Designing a minibinder against an SHSP domain-containing protein

The target is an SHSP domain-containing protein from the PVC group.

Target sequence: MSEEKFLVPVAVLSEKPDAYELKVELPGIGKDEAELHVEGKTLTLKTHSKYQNPAGFRPVATEFERANYAMSADLPELADLTTLSAKLANGILTVEVKKRPETQAKKIDIQ

Starting binder sequence: QLLPNSKGKTIKEAKKALKKLIKSDDVSKETKKYARKKIKKIDKYAKKYGYDEKSEDYIVLFFPNGPGRFQLKIFERIPQ

Predicted starting complex, target first:
């Protein structure tokens, strides 16, 4: 049986005037330890932590269990998926996607 | 973020780093208050378990969790 645990990370979706921003808390996860994929409108995150306790040491006080994370989220309908970007820094994954322009009626001139 | 290649800090060094953060002009009052709470937590663990703050047999790792935020792990060297 696999002993790997996946926790659901804390995540916050925010709306900006021209974009959506998703911030995901991934403590202890480096950028080469997270996989982010989009299929259709679904964003999927999964981590594969390489963390090991320092060699020759054992933990005696901890504030959190070291774990991997997994989540999925559907992006808002106005999201322009070609503009997706992601950055992992300071244990925070930030995903940004711009909104598509709203559809406006066009006047068609009759010649 | 503490990277896998970080050797960690002694308890004294970890507290000194947090005190330097508290003295910084570029740090919000909220972050300074957070850092003071972390120093208190380190002191509580050191007192409870009798850690020698100067010893290299105890190390602290910081795990960033947002700007000015982090979580702690404290380790003890395994006797040979």
């Amino acid at each position: 049986m696999s002993e790997e645990k996946f926790l659901v990370p804390v995540a916050v979706l925010s709306e900006k005037p021209d974009a959506y921003e998703l911030k995901v808390e991934l403590p202890g996860i480096g950028k080469d330890e997270a996989e982010l994929h989009v299929e259709g409108k679904t964003l999927t995150l999964k981590t594969h932590s390489k963390y090991q306790n320092p060699a020759g040491f054992r933990p005696v006080a901890t504030e959190f269990e070291r774990a991997n994370y997994a989540m999925s989220a559907d992006l808002p309908e106005l999201a322009d998926l070609t503009t997706l970007s992601a950055k992992l820094a300071n244990g925070i994954l930030t995903v940004e996607v711009k909104k598509r322009p709203e559809t406006q009626a066009k006047k068609i001139d009759i010649q | 973020q503490l990277l896998p290649n970080s050797k960690g800090k002694t308890i004294k060094e970890a507290k000194k780093a947090l005190k330097k953060l508290i003295k910084s002009d570029d740090v919000s009052k909220e972050t300074k208050k957070y850092a003071r709470k972390k120093i208190k937590k380190i002191d509580k663990y050191a007192k409870k378990y009798g850690y020698d703050e100067k010893s290299e047999d105890y190390i602290v790792l910081f795990f960033p969790n947002g700007p000015g935020r982090f979580q702690l792990k404290i380790f003890e060297r395994i006797p040979q």

Every complex described here is a computed model, and every binding outcome is a prediction rather than a measurement.

1. With the starting binder as the reference, what does Lys38Gln do in its second helix? Result: The candidate is predicted to bind worse. Binder Lys38 forms a salt bridge with target Glu63, which neutral glutamine cannot do. Losing that attraction is a likely cause, although the candidate cannot be placed reliably enough to read its contacts. Lys38 stays.

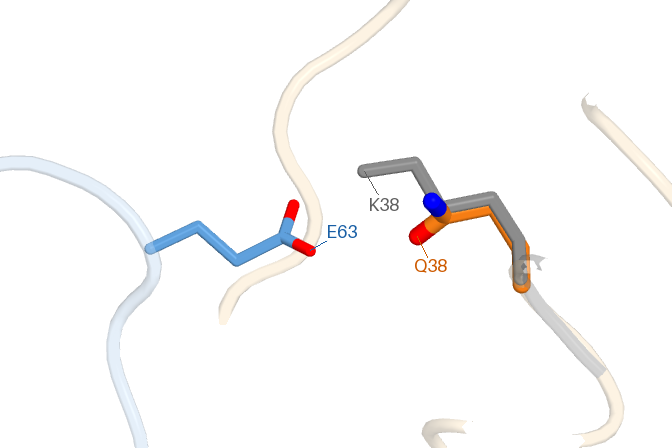
Lys38Gln is overlaid on the reference pose near target Glu63, with the old side chain in gray, the new one in orange and the target in blue. The close-ups each come from a single predicted structure, whose polar contacts are dashed; only those that persist from model to model count as bonds in the text.

2. How does Gln71Asn, in the binder's second strand, affect binding? Result: This candidate is predicted to bind far worse and is dropped. Gln71 rests against target Phe64, whereas the asparagine version has no trustworthy bound arrangement. Asparagine keeps the amide but is one methylene shorter, so reach may matter here.

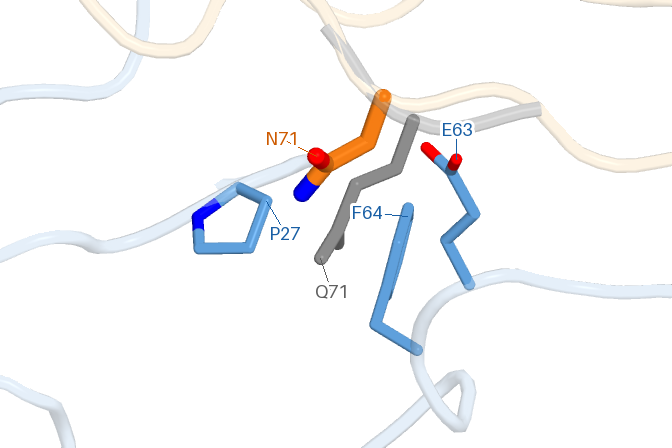
Gln71Asn is shown with target Pro27, Glu63 and Phe64.

3. What follows from Tyr45His in the binder's second helix? Result: Predicted binding is about the same. Both rings lie against target Ala61, and histidine adds a hydrogen bond to the backbone of target Val60. Elsewhere, binder Pro4 meets target Tyr51. A new hydrogen bond often just replaces one to water, which may explain the lack of gain. The reference keeps Tyr45.

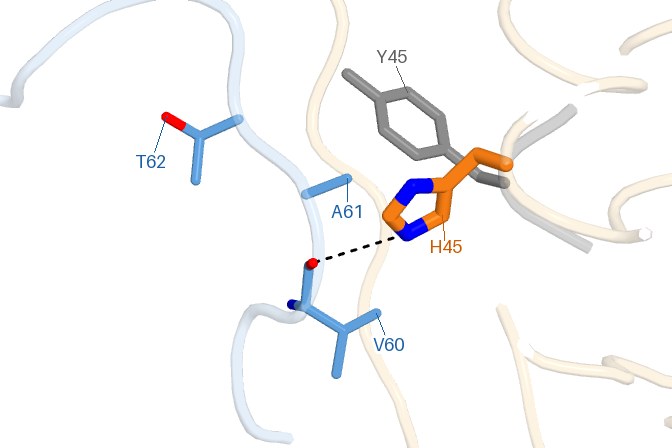
Tyr45His appears beside target Val60, Ala61 and Thr62.

4. Does Phe70Lys, in the binder's second strand, change anything? Result: The candidate is predicted to bind about as well as the reference, which stands. Phe70 only grazes target Glu63, while lysine lies against both Glu63 and Phe64. Binder Lys38 also settles against Glu63, and binder Lys73 hydrogen-bonds to the Phe64 backbone. Added contacts alone are thus no guarantee of a better prediction.

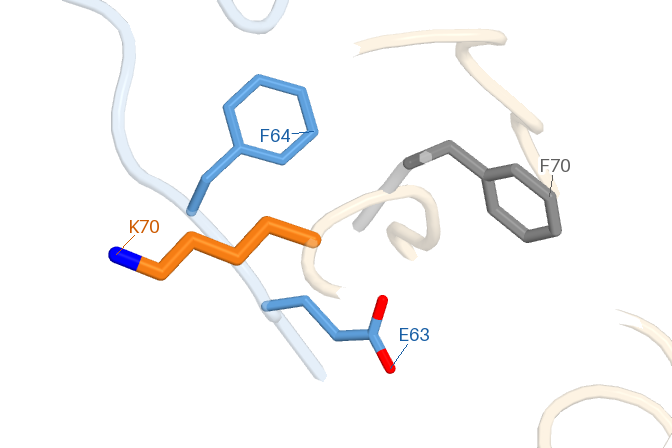
Phe70Lys is shown near target Glu63 and Phe64, with the earlier binder overlaid on the new pose.

5. What is the effect of Tyr51Trp in a binder loop? Result: Binding is predicted to be essentially unchanged. The binder's Tyr51 has no consistent partner on the target, and the larger tryptophan reaches target Val60. That nonpolar contact apparently adds little, and the edit is not kept.

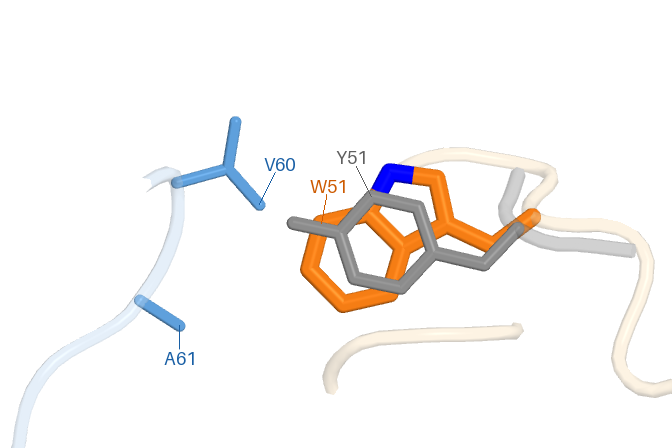
The binder's Tyr51Trp is drawn with target Val60 and Ala61.

6. How does the binder fare with Lys41Tyr in its second helix? Result: It is predicted to bind worse, so Lys41 remains. The lysine both lies along target Glu63 and pairs with its charge. No dependable complex emerges with tyrosine, so the reason is inferred: as at position 38, a positive partner for Glu63 has been removed.

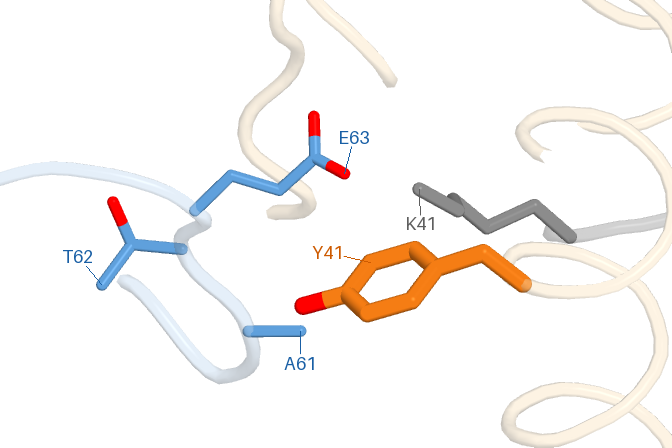
Lys41Tyr is shown alongside target Ala61, Thr62 and Glu63.

7. What happens with Gln71Leu in the binder's second strand? Result: The candidate is predicted to bind better. Where glutamine rests on target Phe64, leucine touches Pro27 and Glu63 as well. The proline and phenylalanine rings offer a nonpolar surface, which probably suits a hydrocarbon side chain better than an amide that prefers hydrogen-bond partners. This candidate becomes the reference.

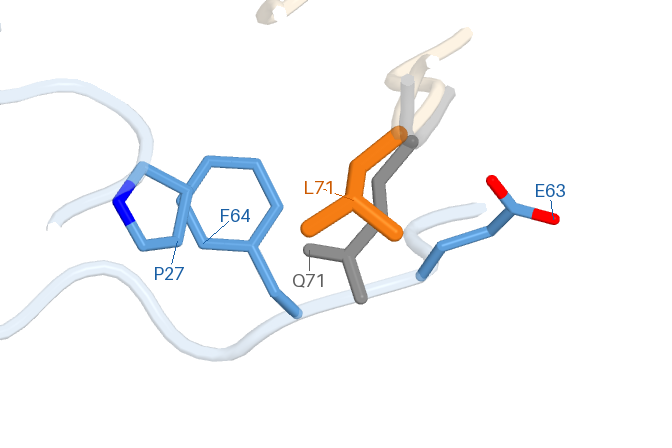
Gln71Leu appears with target Pro27, Glu63 and Phe64.

8. What does Leu72Ile do at the next position along that strand? Result: Predicted binding holds level. Either residue lies against target Glu63 and hydrogen-bonds to it through the binder's backbone, including a link between the main chains. Such bonds need no particular side chain, which may be why the isomer is tolerated. Leu72 is retained.

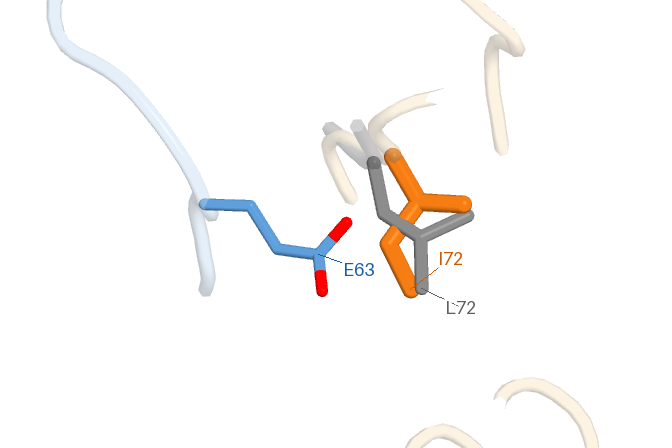
Leu72Ile is drawn next to target Glu63.

9. How does Leu61Ile, in the binder's first strand, compare? Result: The two designs are predicted to bind similarly, and the reference is unchanged. Isoleucine preserves leucine's contact with target Pro54, while binder Pro4 picks up target Gly28. The proline surface seems to accept either branching pattern.

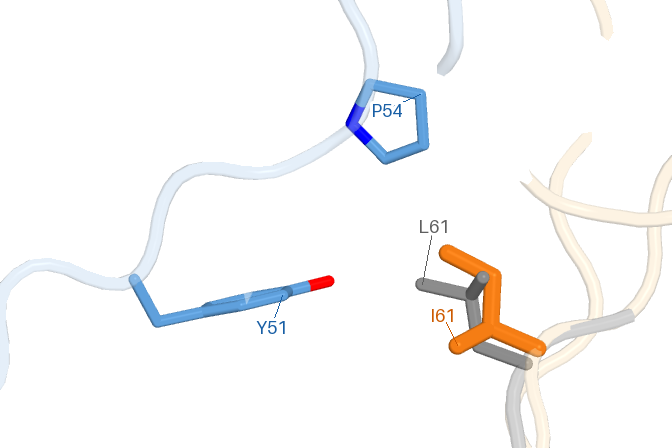
Leu61Ile is shown with target Tyr51 and Pro54.

10. What comes of Glu76Asp in the binder's second strand? Result: There is no clear change in predicted binding. Like glutamate, aspartate forms a salt bridge and a main-chain hydrogen bond with target Arg58, and touches both Arg58 and Val60. Binder Lys73 gains a hydrogen bond to the backbone of target Phe64. The flexible arginine can probably accommodate either length of acid. Glu76 stays.

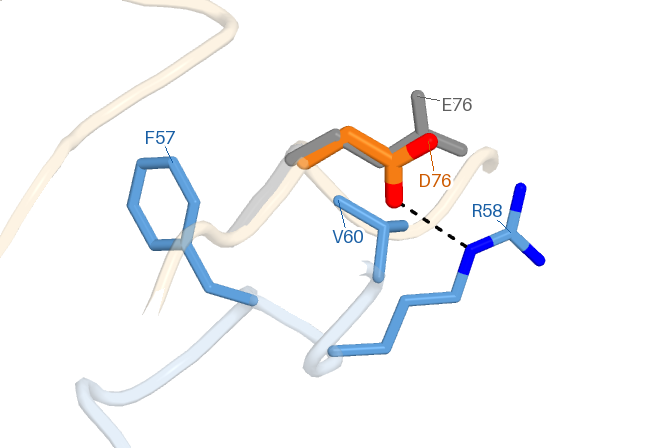
Glu76Asp appears beside target Phe57, Arg58 and Val60.

11. Does Asp57Phe, in a binder loop, alter binding? Result: The candidate is predicted to bind far worse and is set aside. Binder Asp57 only brushes the target's Phe57, and the edited binder has no reliable placement. So slight a contact does not explain so large a loss. The aspartate may instead help shape the binder's own loop.

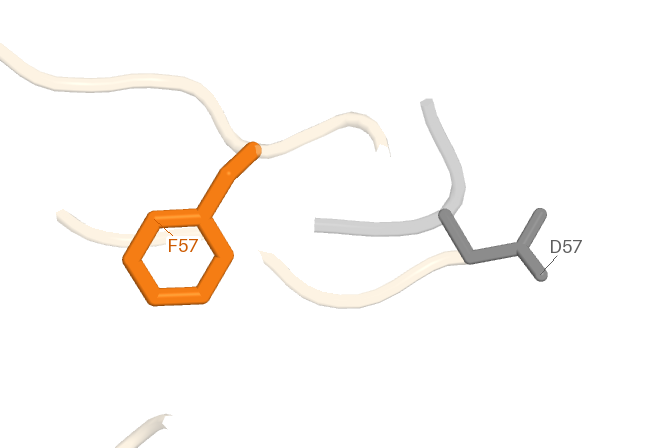
Asp57Phe is overlaid on the reference pose, with no target residue near enough to draw.

12. What is the effect of Leu71Phe in the binder's second strand? Result: The candidate is predicted to bind comparably. Phenylalanine meets target Pro27, Glu63 and Phe64, just as leucine does. The patch appears to have room for an aromatic ring without rewarding it, and Leu71 is kept.

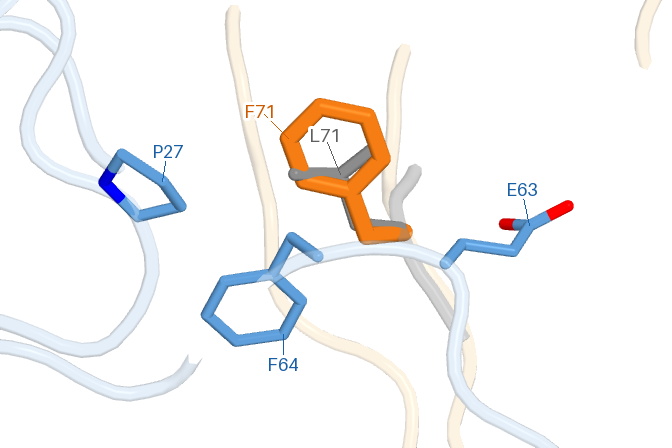
Leu71Phe is drawn with target Pro27, Glu63 and Phe64.

13. How does the binder respond to the loop edit Asp57Val? Result: It is predicted to bind worse, and Asp57 remains. Valine, like aspartate, hardly reaches target Phe57, but the contacts nearby shift. Binder Ile59 leaves target Pro54 and Phe57, and binder Leu61 leaves Pro54. Binder Tyr58 takes up those partners, while binder Phe62 meets target Gly28. With both hydrophobic replacements faring poorly, Asp57 may support a loop shape that positions the first strand.

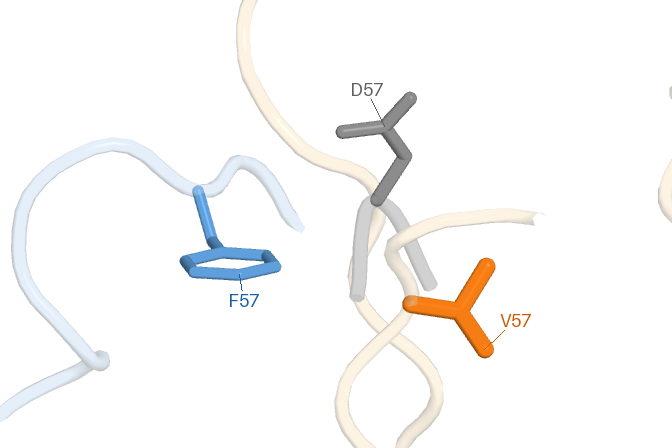
The binder's Asp57Val is shown near target Phe57, with the earlier binder overlaid on the new pose.

14. What does Lys73Met do in the binder's second strand? Result: This candidate is predicted to bind better. Both side chains lie against target Thr62 and Phe64, so new partners do not account for the gain. Methionine is also long and flexible but carries no charge, and it plausibly costs less to shield from water beside the phenylalanine ring. The reference now carries Leu71 and Met73.

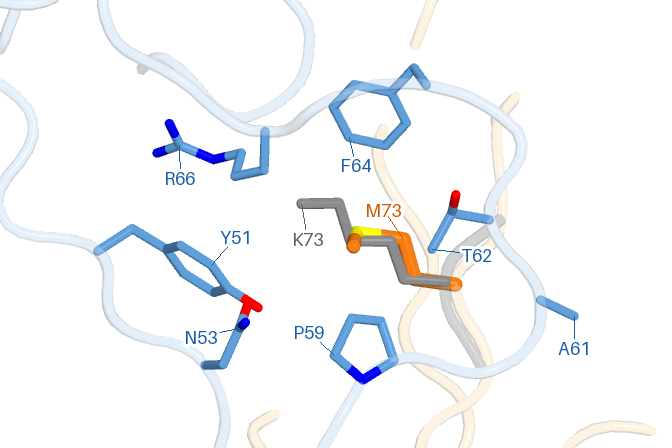
Lys73Met is shown among target residues including Tyr51, Thr62, Phe64 and Arg66.

15. What follows from Leu72Glu in the same strand? Result: The edited binder is predicted to bind worse. Position 72 keeps its backbone hydrogen bonds and its contact with target Glu63, but now brings a negative charge close to that acid. Binder Lys41 also stops lying against Glu63. Repulsion is the likely explanation, since uncharged isoleucine is tolerated here. The edit is discarded.

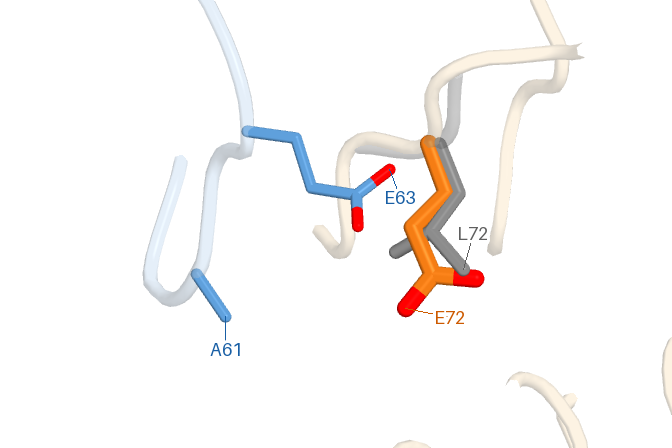
Leu72Glu appears with target Ala61 and Glu63.

16. How does Leu71Ile, also in the second strand, compare with the reference? Result: It is predicted to bind worse, so Leu71 stays. Isoleucine holds on to target Pro27 and Phe64 but loses leucine's contact with Glu63, although binder Lys38 now rests against that residue. Hydrophobicity alone seems insufficient. Isoleucine branches nearer the backbone than leucine or phenylalanine and may fit the patch less well.

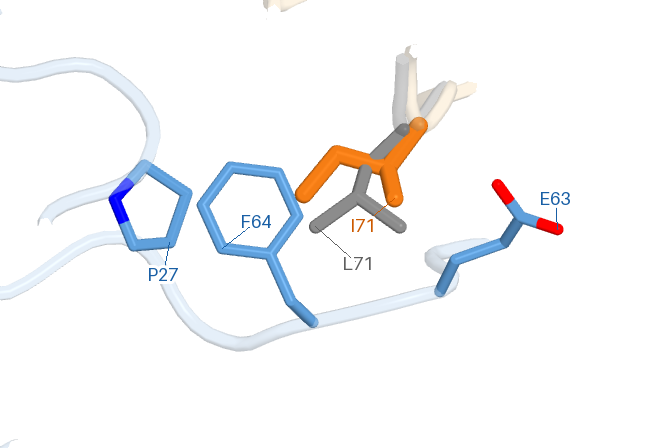
Leu71Ile is drawn beside target Pro27, Glu63 and Phe64.

17. What does Leu72Ile do now that its neighbour in the binder strand is Met73? Result: Predicted binding is again about the same. The backbone hydrogen bonds and the contact with target Glu63 persist, and binder Met73 additionally reaches target Arg66 without evident benefit. The edit is not carried forward.

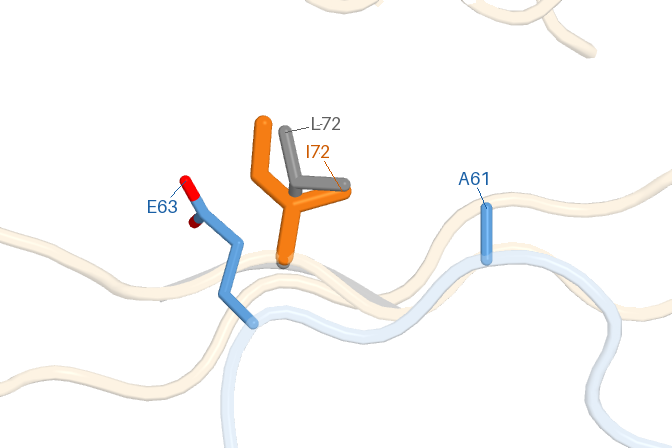
Leu72Ile is shown with target Ala61 and Glu63.

The best design overall combines Gln71Leu and Lys73Met. It is predicted to bind far better than the starting binder, with moderate confidence in the modelled interface.

Final binder sequence: QLLPNSKGKTIKEAKKALKKLIKSDDVSKETKKYARKKIKKIDKYAKKYGYDEKSEDYIVLFFPNGPGRFLLMIFERIPQ

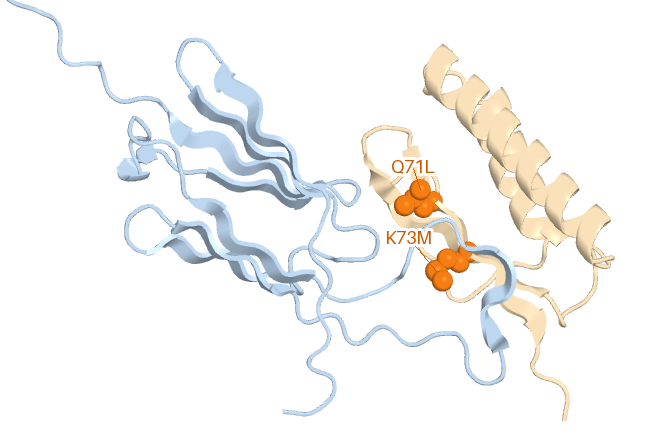
The final complex shows the target in pale blue and the binder in pale orange, with the side chains changed by Gln71Leu and Lys73Met as orange spheres.

For this target, the predictions favor a binder strand running along target residues Gly56 to Phe64. Main-chain hydrogen bonds join binder Leu72 to target Glu63, Ile74 to Val60 and Ala61, Glu76 to Arg58, and the loop residue Ile78 to Gly56. Binder Asn65 and Gly66 bond similarly to target Asn90. Around these bonds, binder Ile59, Leu61, Phe63 and Phe75 cover a ring-rich target surface that includes Tyr51, Pro54, Phe57 and Phe64. Most of these binder positions are never edited, so their roles rest on the modelled structure alone.

Beside target Phe64, the predictions favor nonpolar side chains of suitable shape: leucine or phenylalanine at binder position 71 and methionine at 73. Around target Glu63, they favor lysines at binder positions 38 and 41, with leucine or isoleucine at 72. Either acid serves at binder position 76, opposite target Arg58. They disfavor removing either of those lysines, placing glutamate at 72, using an amide or isoleucine at 71, and replacing the binder's Asp57 with a hydrophobic residue, even though it scarcely meets the target.